# Mutating a minibinder against a nuclear transport factor 2 family protein

The target was a nuclear transport factor 2 family protein from Actinomycetes.

Target sequence: MPTESVTGYRPTEEDLCSLAEWFEHYDNSSAAGDVPRTADLAVFPLNLVTDDSTGRAWCGQWDREQYLTTMGAVMGGDESDDESAEGTRFDSTRTPFFLSPSLAVVFSRSTMTVGGRTHQLDYADVLVRADGQWRFQTMLQPGWGDMLKGGDAG

Starting binder sequence: MIKTAKYKLVDFNGKEKEISIPYDSDKYSEEEVEKIFKQYKSAASRGDLNSREKMSILALIEHLV

Backbone model:
Amino acid sequence: MPTESVTGYRPTEEDLCSLAEWFEHYDNSSAAGDVPRTADLAVFPLNLVTDDSTGRAWCGQWDREQYLTTMGAVMGGDESDDESAEGTRFDSTRTPFFLSPSLAVVFSRSTMTVGGRTHQLDYADVLVRADGQWRFQTMLQPGWGDMLKGGDAG
Amino acid sequence: MIKTAKYKLVDFNGKEKEISIPYDSDKYSEEEVEKIFKQYKSAASRGDLNSREKMSILALIEHLV
């Protein structure tokens, strides 16, 4: 497999299963809008690496409070009066690369269609495992820079 | 000609932000641009998305047309 030729560590079945089960828990918590539970699935400060529409890359860190505020606003959901949400489709795939039993990089690909328009969303995460528990350590998220760089200090 | 439609969103710092969507008024009416904006905002509210997908949809909104 190409993933095995990229890294020297070969994950065990337990490694793969533990990570897959953890992502299922994360996905369920996120879909339920349970922001505090998803925050427990990250290390704080949580690293964020992104770029903006001008191609400028930059990084920052979220503490738990910033994470809760941002994700609460997103997961809290404004309802649209428009019926066009019914034309929306998402297909997502995760590809893990283990560097060791406690350190993995996971590449995510989501293909989404909104109103007949198709988008490819590629991102990645660095995950660490301590005491049997995986947590996000770094989010590698292209394209969020314009929404993070609001320019407002207050 | 190129016009700008303006809408409000909450940015990733939790602050209200005004976004600007440029469009060719010979190809789109403002009503059509508003419909596209609402489609994407509604898509970002789907309960079967994780927060990364929701935020990524919101991040695309300024570049829809």

All structures here were predicted, and every binding outcome was computed from them rather than measured.

## Trial 1: Asp11Trp, Phe12Met and Tyr40Val

Together, Asp11Trp, Phe12Met and Tyr40Val were predicted to hurt binding. The variant could not be placed reliably on the target. The binder's Phe12 had rested against the target's Trp144, Met147 and Leu148, while its Tyr40 lay against the target's Val114, Arg117 and His119, hydrogen-bonding to the histidine. Losing either ring could have been costly, as could the bulk added at peripheral position 11. The starting binder remained the working design.

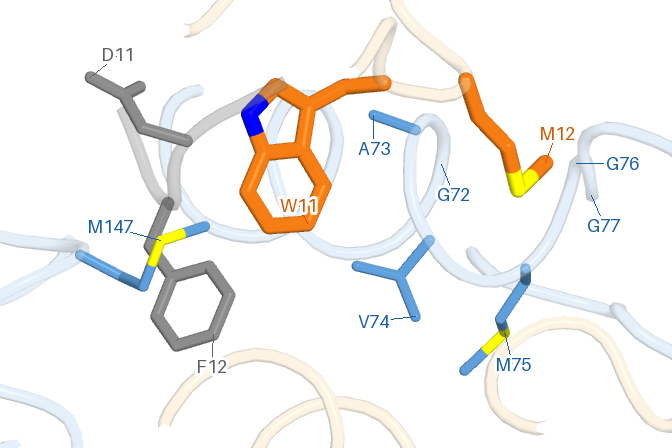
Phe12Met and Asp11Trp laid onto the earlier pose near the target's Val74 and Met147, with old side chains gray, new ones orange and target residues blue. Here and below, any dashes link polar atoms that lie close in one sampled model; the text goes by what most predictions agree on, which may be fewer bonds.

## Trial 2: Lys38Arg and His63Gln

The binder was altered by Lys38Arg and His63Gln, and its predicted grip stayed about the same. Lys38, in the first helix, had only grazed the target's Ser84, and His63, near the binder's end, had brushed the target's Ser53 and Asp146. Neither replacement made a lasting contact, suggesting that these touches mattered little. Neither was kept.

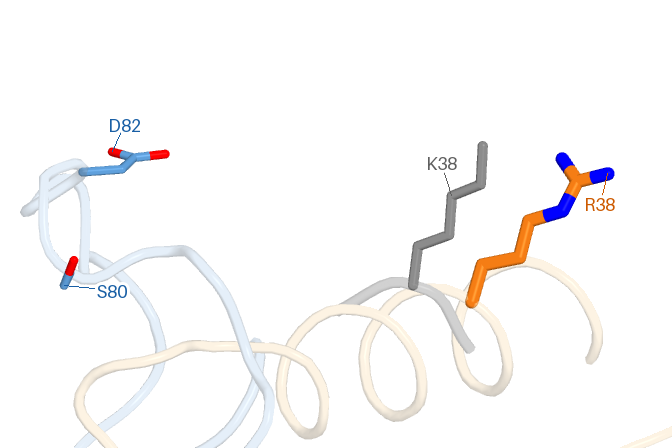
Lys38Arg near the target's Ser80 and Asp82.

## Trial 3: Ser42Thr, Leu60Ile and Leu64Met

The variant with Ser42Thr, Leu60Ile and Leu64Met was expected to bind more avidly than the working design. In the first helix, Thr42 settled against the target's Asp81 and Ser84, where serine had hardly touched the loop. In the second, Ile60 kept leucine's contact with the target's His119 and also reached Met112. Met64 lost a backbone hydrogen bond to the target's Arg117, and the binder's Ser56 lost its hold on the target's Leu121 and Gln141.

Closer packing by the branched side chains plausibly outweighed these losses, though no mutation was tested alone. All three were carried forward.

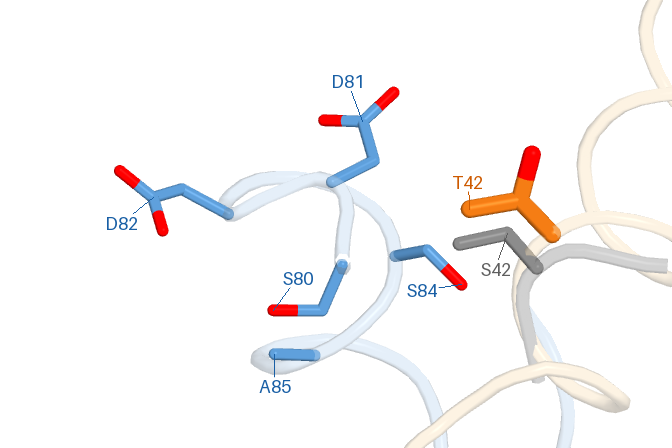
Ser42Thr beside the target's Asp81, Ser84 and Ala85.

## Trial 4: Ala59Met

The Ala59Met change was predicted to hurt binding badly. Alanine, in the second helix, had sat against the target's Trp144, and methionine also reached Gly143 and Met147. However, the binder's Leu9 and Asp11 lost contact with that same Met147, and Phe12 lost its backbone hydrogen bond to it. The longer side chain probably crowded an existing fit, and it was discarded.

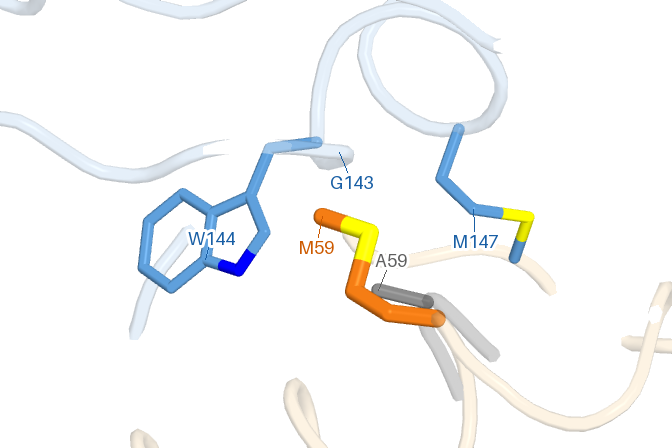
Ala59Met beside the target's Gly143, Trp144 and Met147.

## Trial 5: Met55Glu

With Met55Glu, the binder's modelled grip loosened. Both side chains extended from the second helix to the target's Met71, Val74 and Trp144, so the neighbors were unchanged. Those nonpolar surfaces suit methionine, whereas a glutamate would have to shed water with no positive partner in return. That likely explained the loss, and Met55 stayed.

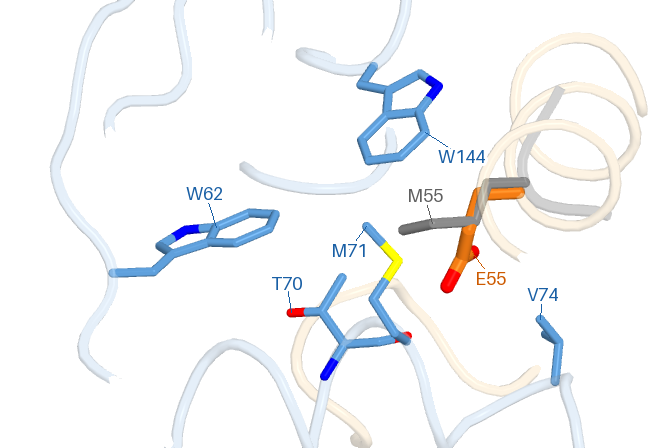
Met55Glu among the target's Met71, Val74 and Trp144.

## Trial 6: Lys54Glu and Glu62Gln

The variant with Lys54Glu and Glu62Gln was expected to bind far less avidly than the working design. No dependable bound arrangement emerged. Lys54, in the second helix, had lightly touched the target's Val74 and Met75, and Glu62 had sat near the like charge of the target's Asp146. Removing that repulsion would ordinarily help, so suspicion fell on the charge reversal at 54, but these sparse contacts did not explain so large a loss. Both mutations were dropped.

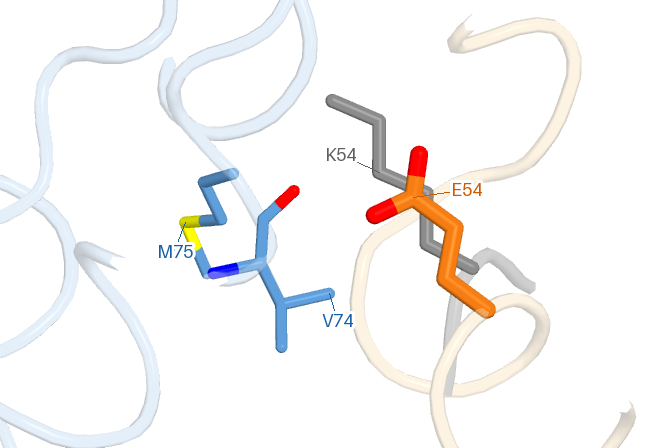
Lys54Glu near the target's Val74 and Met75.

## Trial 7: Ala43Pro, Arg52Gln and His63Lys

Combining Ala43Pro, Arg52Gln and His63Lys sharply hurt predicted binding. The model again found no convincing placement. Arg52 had reached from the second helix to the target's Tyr123, Met139 and Trp144, forming a salt bridge with Asp125 and a hydrogen bond with Gln141. Glutamine is shorter and lacks the charge for that bridge. Proline could also have distorted the first helix where Ala43 met the target's Thr88, while His63 had been marginal. The causes could not be separated, and nothing was kept.

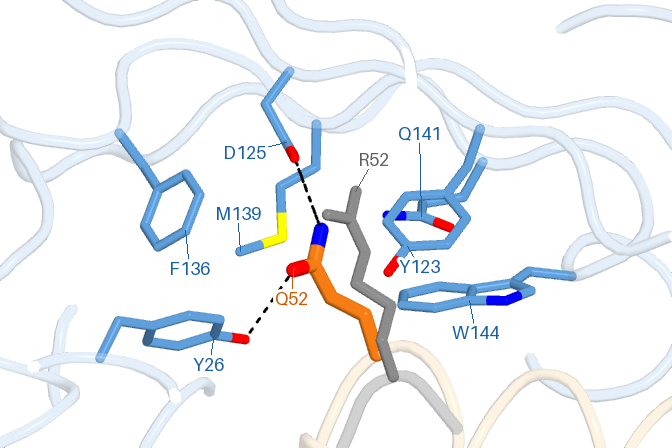
Arg52Gln among the target's Tyr123, Asp125, Met139, Gln141 and Trp144.

## Trial 8: Met64Trp

The binder was altered by Met64Trp, which weakened its computed hold. Near the chain's end, methionine had skimmed the target's Arg117 and His119, and tryptophan skimmed only Arg117. Elsewhere, the binder's Thr42 gained contact with the target's Ala85 as Arg46 lost its hydrogen bond to that residue's backbone. The large ring apparently found no surface to cover, and Met64 was retained.

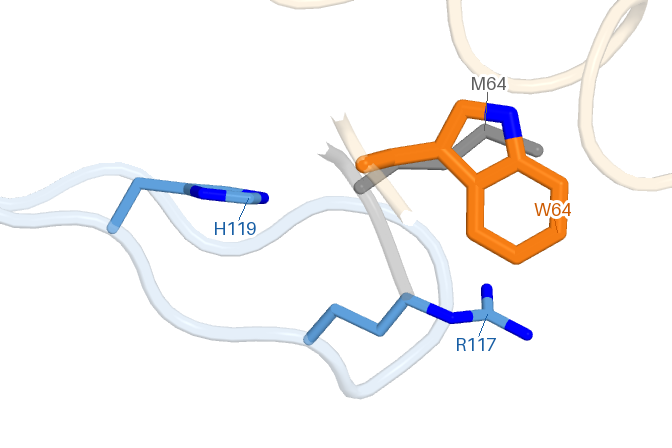
Met64Trp near the target's Arg117 and His119.

## Trial 9: Phe12Ile and Tyr40Asp

The variant with Phe12Ile and Tyr40Asp was predicted to bind much less avidly than the working design. Its position on the target was left uncertain. Isoleucine replaced the flat loop residue that had covered the target's Val74, Trp144, Met147 and Leu148. Aspartate replaced the ring lying along the target's Val114, Arg117 and His119. As in trial 1, at least one aromatic seemed important, without revealing which. Both rings stayed.

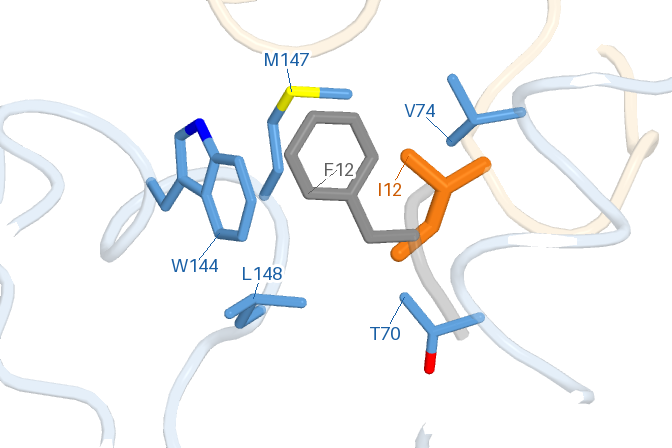
Phe12Ile beside the target's Val74, Trp144, Met147 and Leu148.

## Trial 10: Ile36Tyr

The Ile36Tyr change hurt binding in the prediction. Old and new side chains both leaned from the first helix onto the target's Arg117, so the ring gained no partner. The binder's Arg46 meanwhile lost its hydrogen bond to the backbone of the target's Ala85. The extra bulk may have nudged the helix, though the contacts offered little explanation. Ile36 was kept.

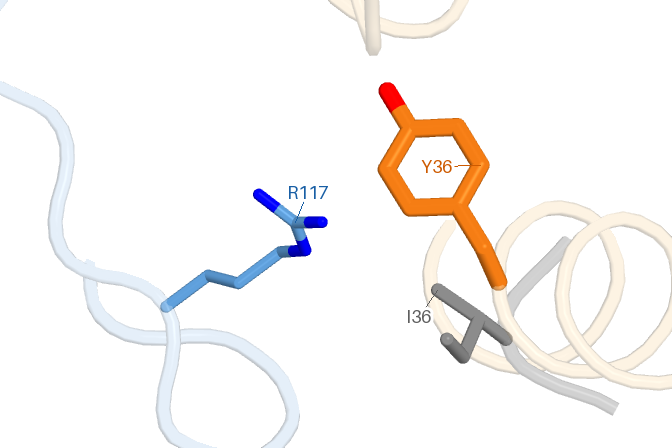
Ile36Tyr beside the target's Arg117.

## Trial 11: Arg46Lys and Ser56Asn

With Arg46Lys and Ser56Asn, the binder's predicted grip tightened. In the loop between the helices, lysine gave up arginine's hydrogen bonds to the backbones of the target's Ala85 and Thr88. In the second helix, Ser56 had been only loosely engaged, whereas Asn56 met the target's Leu121 and hydrogen-bonded to Gln141 and Trp144.

Asparagine's longer reach and its amide, which can both donate and accept hydrogen bonds, made it the likelier source of the gain, although it was not tested alone. Both mutations entered the working design.

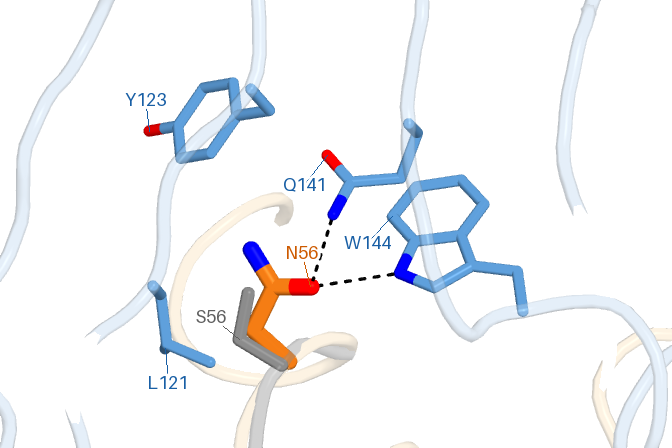
Ser56Asn among the target's Leu121, Tyr123, Gln141 and Trp144.

## Trial 12: Phe12Leu, Lys15Glu and Lys54Ala

The variant with Phe12Leu, Lys15Glu and Lys54Ala was expected to bind far more weakly than the working design. Leu12 still touched the target's Met147 and Leu148 but lost Trp144 and the backbone hydrogen bond to Met147, from which the binder's Asp11 also withdrew. Position 15, on the second strand, made no stable contact either way, and Ala54 still met the target's Val74. The visible damage pointed to position 12, though both lysine replacements also made the binder more negative against an acidic target. None was adopted.

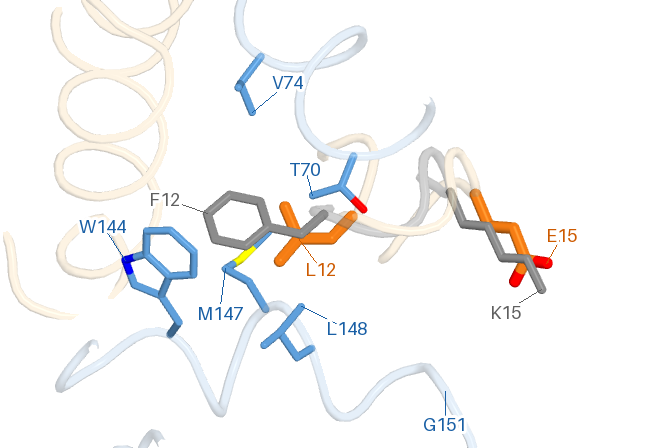
Phe12Leu and Lys15Glu with the target's Trp144, Met147, Leu148 and Gly151.

## Trial 13: Asn50Thr

The Asn50Thr change was predicted to help binding. Just before the second helix, asparagine had hydrogen-bonded to the target's Asp27 and touched Ser30. Threonine gave up that bond but nestled against Asp27, Ser30 and Ala31. The binder's Lys54 also gained contact with the target's Met75, while Phe12 lost a backbone hydrogen bond to the target's Thr70. A compact, branched side chain seemed to fit this helical surface better, and Thr50 was carried forward.

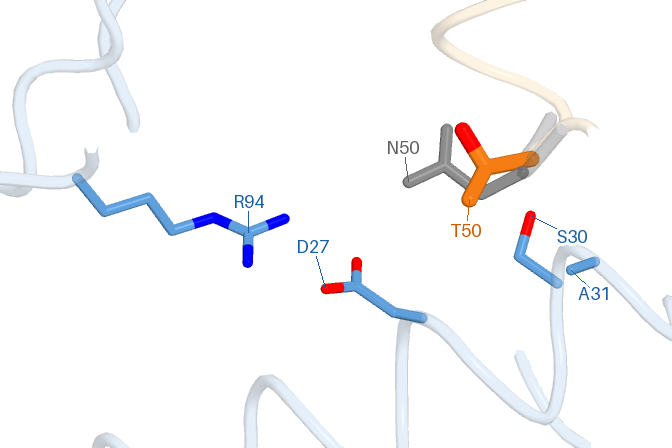
Asn50Thr beside the target's Asp27, Ser30 and Ala31.

## Trial 14: Ala43Leu

The binder was altered by Ala43Leu, and its modelled grip loosened greatly. Leucine touched the same target residues as alanine, Thr88 and Val114. Meanwhile, the binder's Tyr40, Lys46 and Lys54 lost contact with the target's Arg117, Thr88 and Met75, respectively, although its Leu58 reached the target's Met147. Leucine probably wedged the first helix away from a surface that alanine let it approach. Ala43 stayed.

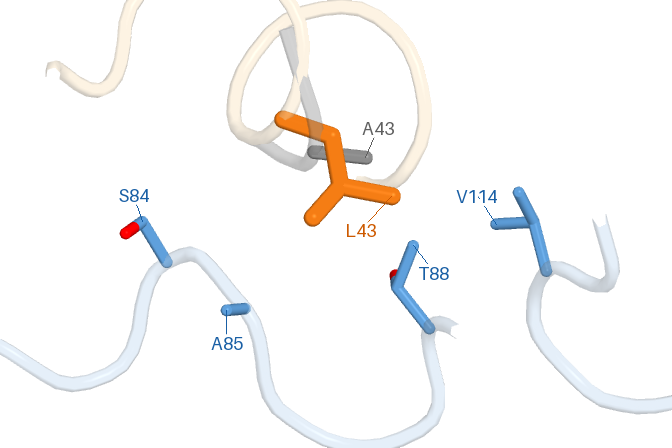
Ala43Leu beside the target's Thr88 and Val114.

## Trial 15: Phe12Tyr, Ala43Met and Lys46Gln

The variant with Phe12Tyr, Ala43Met and Lys46Gln was expected to bind far less avidly than the working design. The binder shifted on the target. Tyr12 made new contacts with the target's Thr70 and Ala73 but left Val74 and Trp144. Met43 spread onto the target's Arg89, Phe90 and Met112, and Gln46 lost lysine's contact with Thr88. The binder's Leu9, Asp11 and Asn13 also let go of the target's Met147 and Leu148. Crowding at 43 would agree with trial 14, but the other mutations may have contributed. All were dropped.

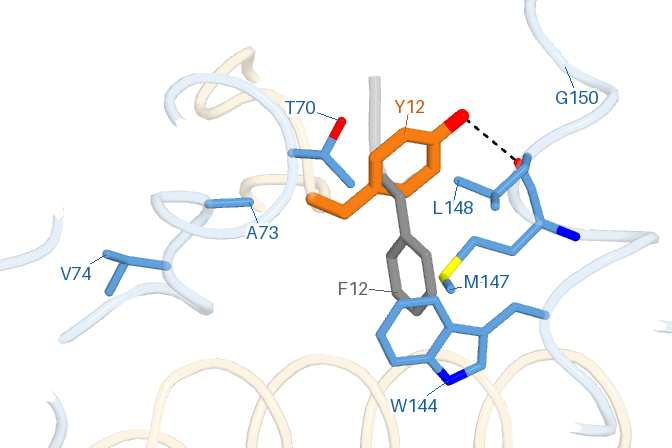
Phe12Tyr among the target's Thr70, Ala73, Trp144, Met147 and Leu148.

## Trial 16: Tyr28Lys, Ser51Gly and Ala59Ser

Together, Tyr28Lys, Ser51Gly and Ala59Ser hurt computed binding. The loop residue Tyr28 had lain against and hydrogen-bonded to the target's Arg117, whereas the like-charged lysine made no sustained contact. At the start of the second helix, Gly51 kept a backbone hydrogen bond to the target's Ser30 but lost serine's side-chain bond to it and its contact with Met75. Ser59, like alanine, only brushed the target. The losses at 28 and 51 seemed the likelier causes, and the working design was unchanged.

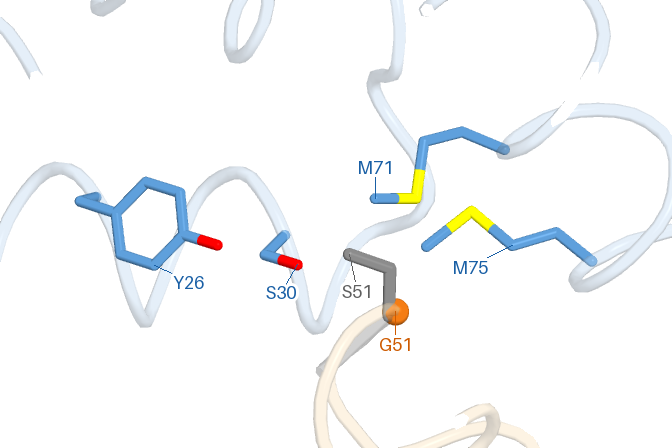
Ser51Gly near the target's Tyr26, Ser30, Met71 and Met75.

## Trial 17: Ile57Tyr

With Ile57Tyr, the binder's predicted hold became much weaker. Isoleucine, in the second helix, had fitted against the target's Phe90 and Met112. Tyrosine added Thr88, Val114 and a hydrogen bond to the Arg89 backbone, but the binder's Leu49 lost contact with the target's Phe90. The ring probably overfilled a snug hydrophobic site, a reminder that more contacts need not mean a better fit. Ile57 was retained.

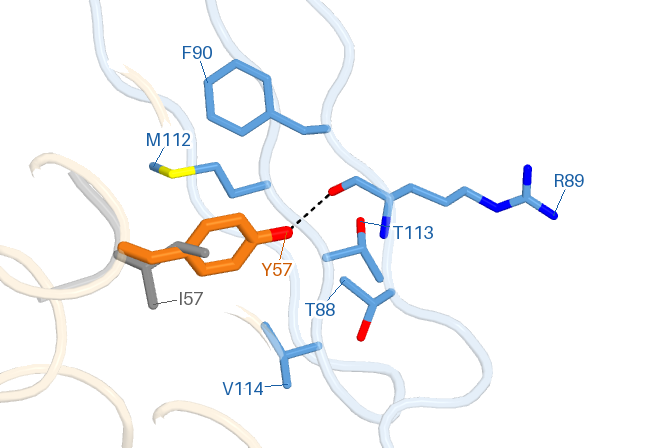
Ile57Tyr among the target's Thr88, Arg89, Phe90, Met112 and Val114.

## Trial 18: Asp11Asn

The Asp11Asn variant was predicted to bind about as well as the working design. On the first strand, asparagine kept aspartate's contact with the target's Met147 and added a hydrogen bond to the Lys149 backbone, while the binder's Lys17 reached the target's Gly151. Such edge contacts may gain little over contacts with water. The mutation was not kept.

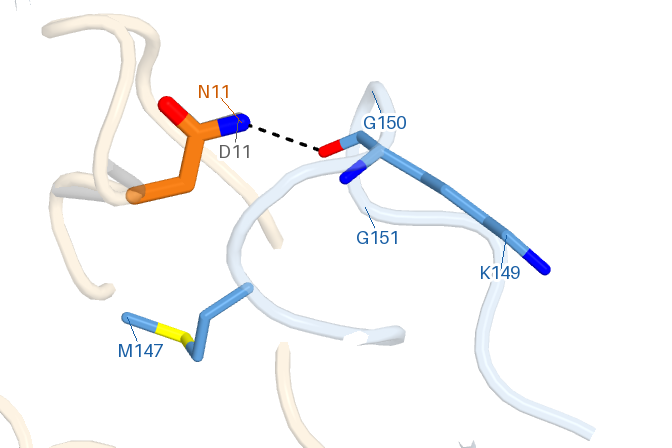
Asp11Asn beside the target's Met147 and Lys149.

## The final design

The best design came from trial 13 and carried Ser42Thr, Arg46Lys, Asn50Thr, Ser56Asn, Leu60Ile and Leu64Met. It was predicted to bind far better than the starting binder, with a confidently modelled interface.

Final binder sequence: MIKTAKYKLVDFNGKEKEISIPYDSDKYSEEEVEKIFKQYKTAASKGDLTSREKMNILAIIEHMV

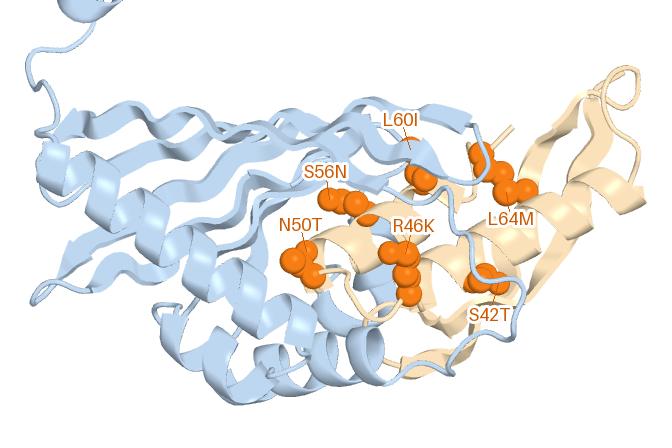
The whole final complex, with the target pale blue, the binder pale orange and side chains that differ from the start shown as orange spheres.

## What the predictions favor

The predictions favored a binder whose second helix matches the target's mixed chemistry: nonpolar Met55 against the target's Met71, Val74 and Trp144, aliphatic Ile57 against Phe90 and Met112, and Ile60 against Met112 and His119. Among these, the binder's Arg52 supplied a positive charge for the target's Asp125, and its Asn56 an amide for the target's Gln141 and Trp144. Compact threonine at 50 suited the target's Asp27, Ser30 and Ala31.

Around that helix, the favored designs kept Phe12 on the target's Trp144, Met147 and Leu148, and Tyr28 and Tyr40 by its Arg117. These rings, like Arg52, Asn56 and Ile60, were changed only alongside other residues, so their individual importance remains inferred.

The clearest things to avoid were extra bulk at 43, 57 and 59 and a negative charge at 55. Larger rings at 36 and 64 also lowered predicted binding, while mild substitutions at 11, 38 and 63 made little difference. Overall, the models rewarded modest refinements of fit over large side chains that reached for more surface.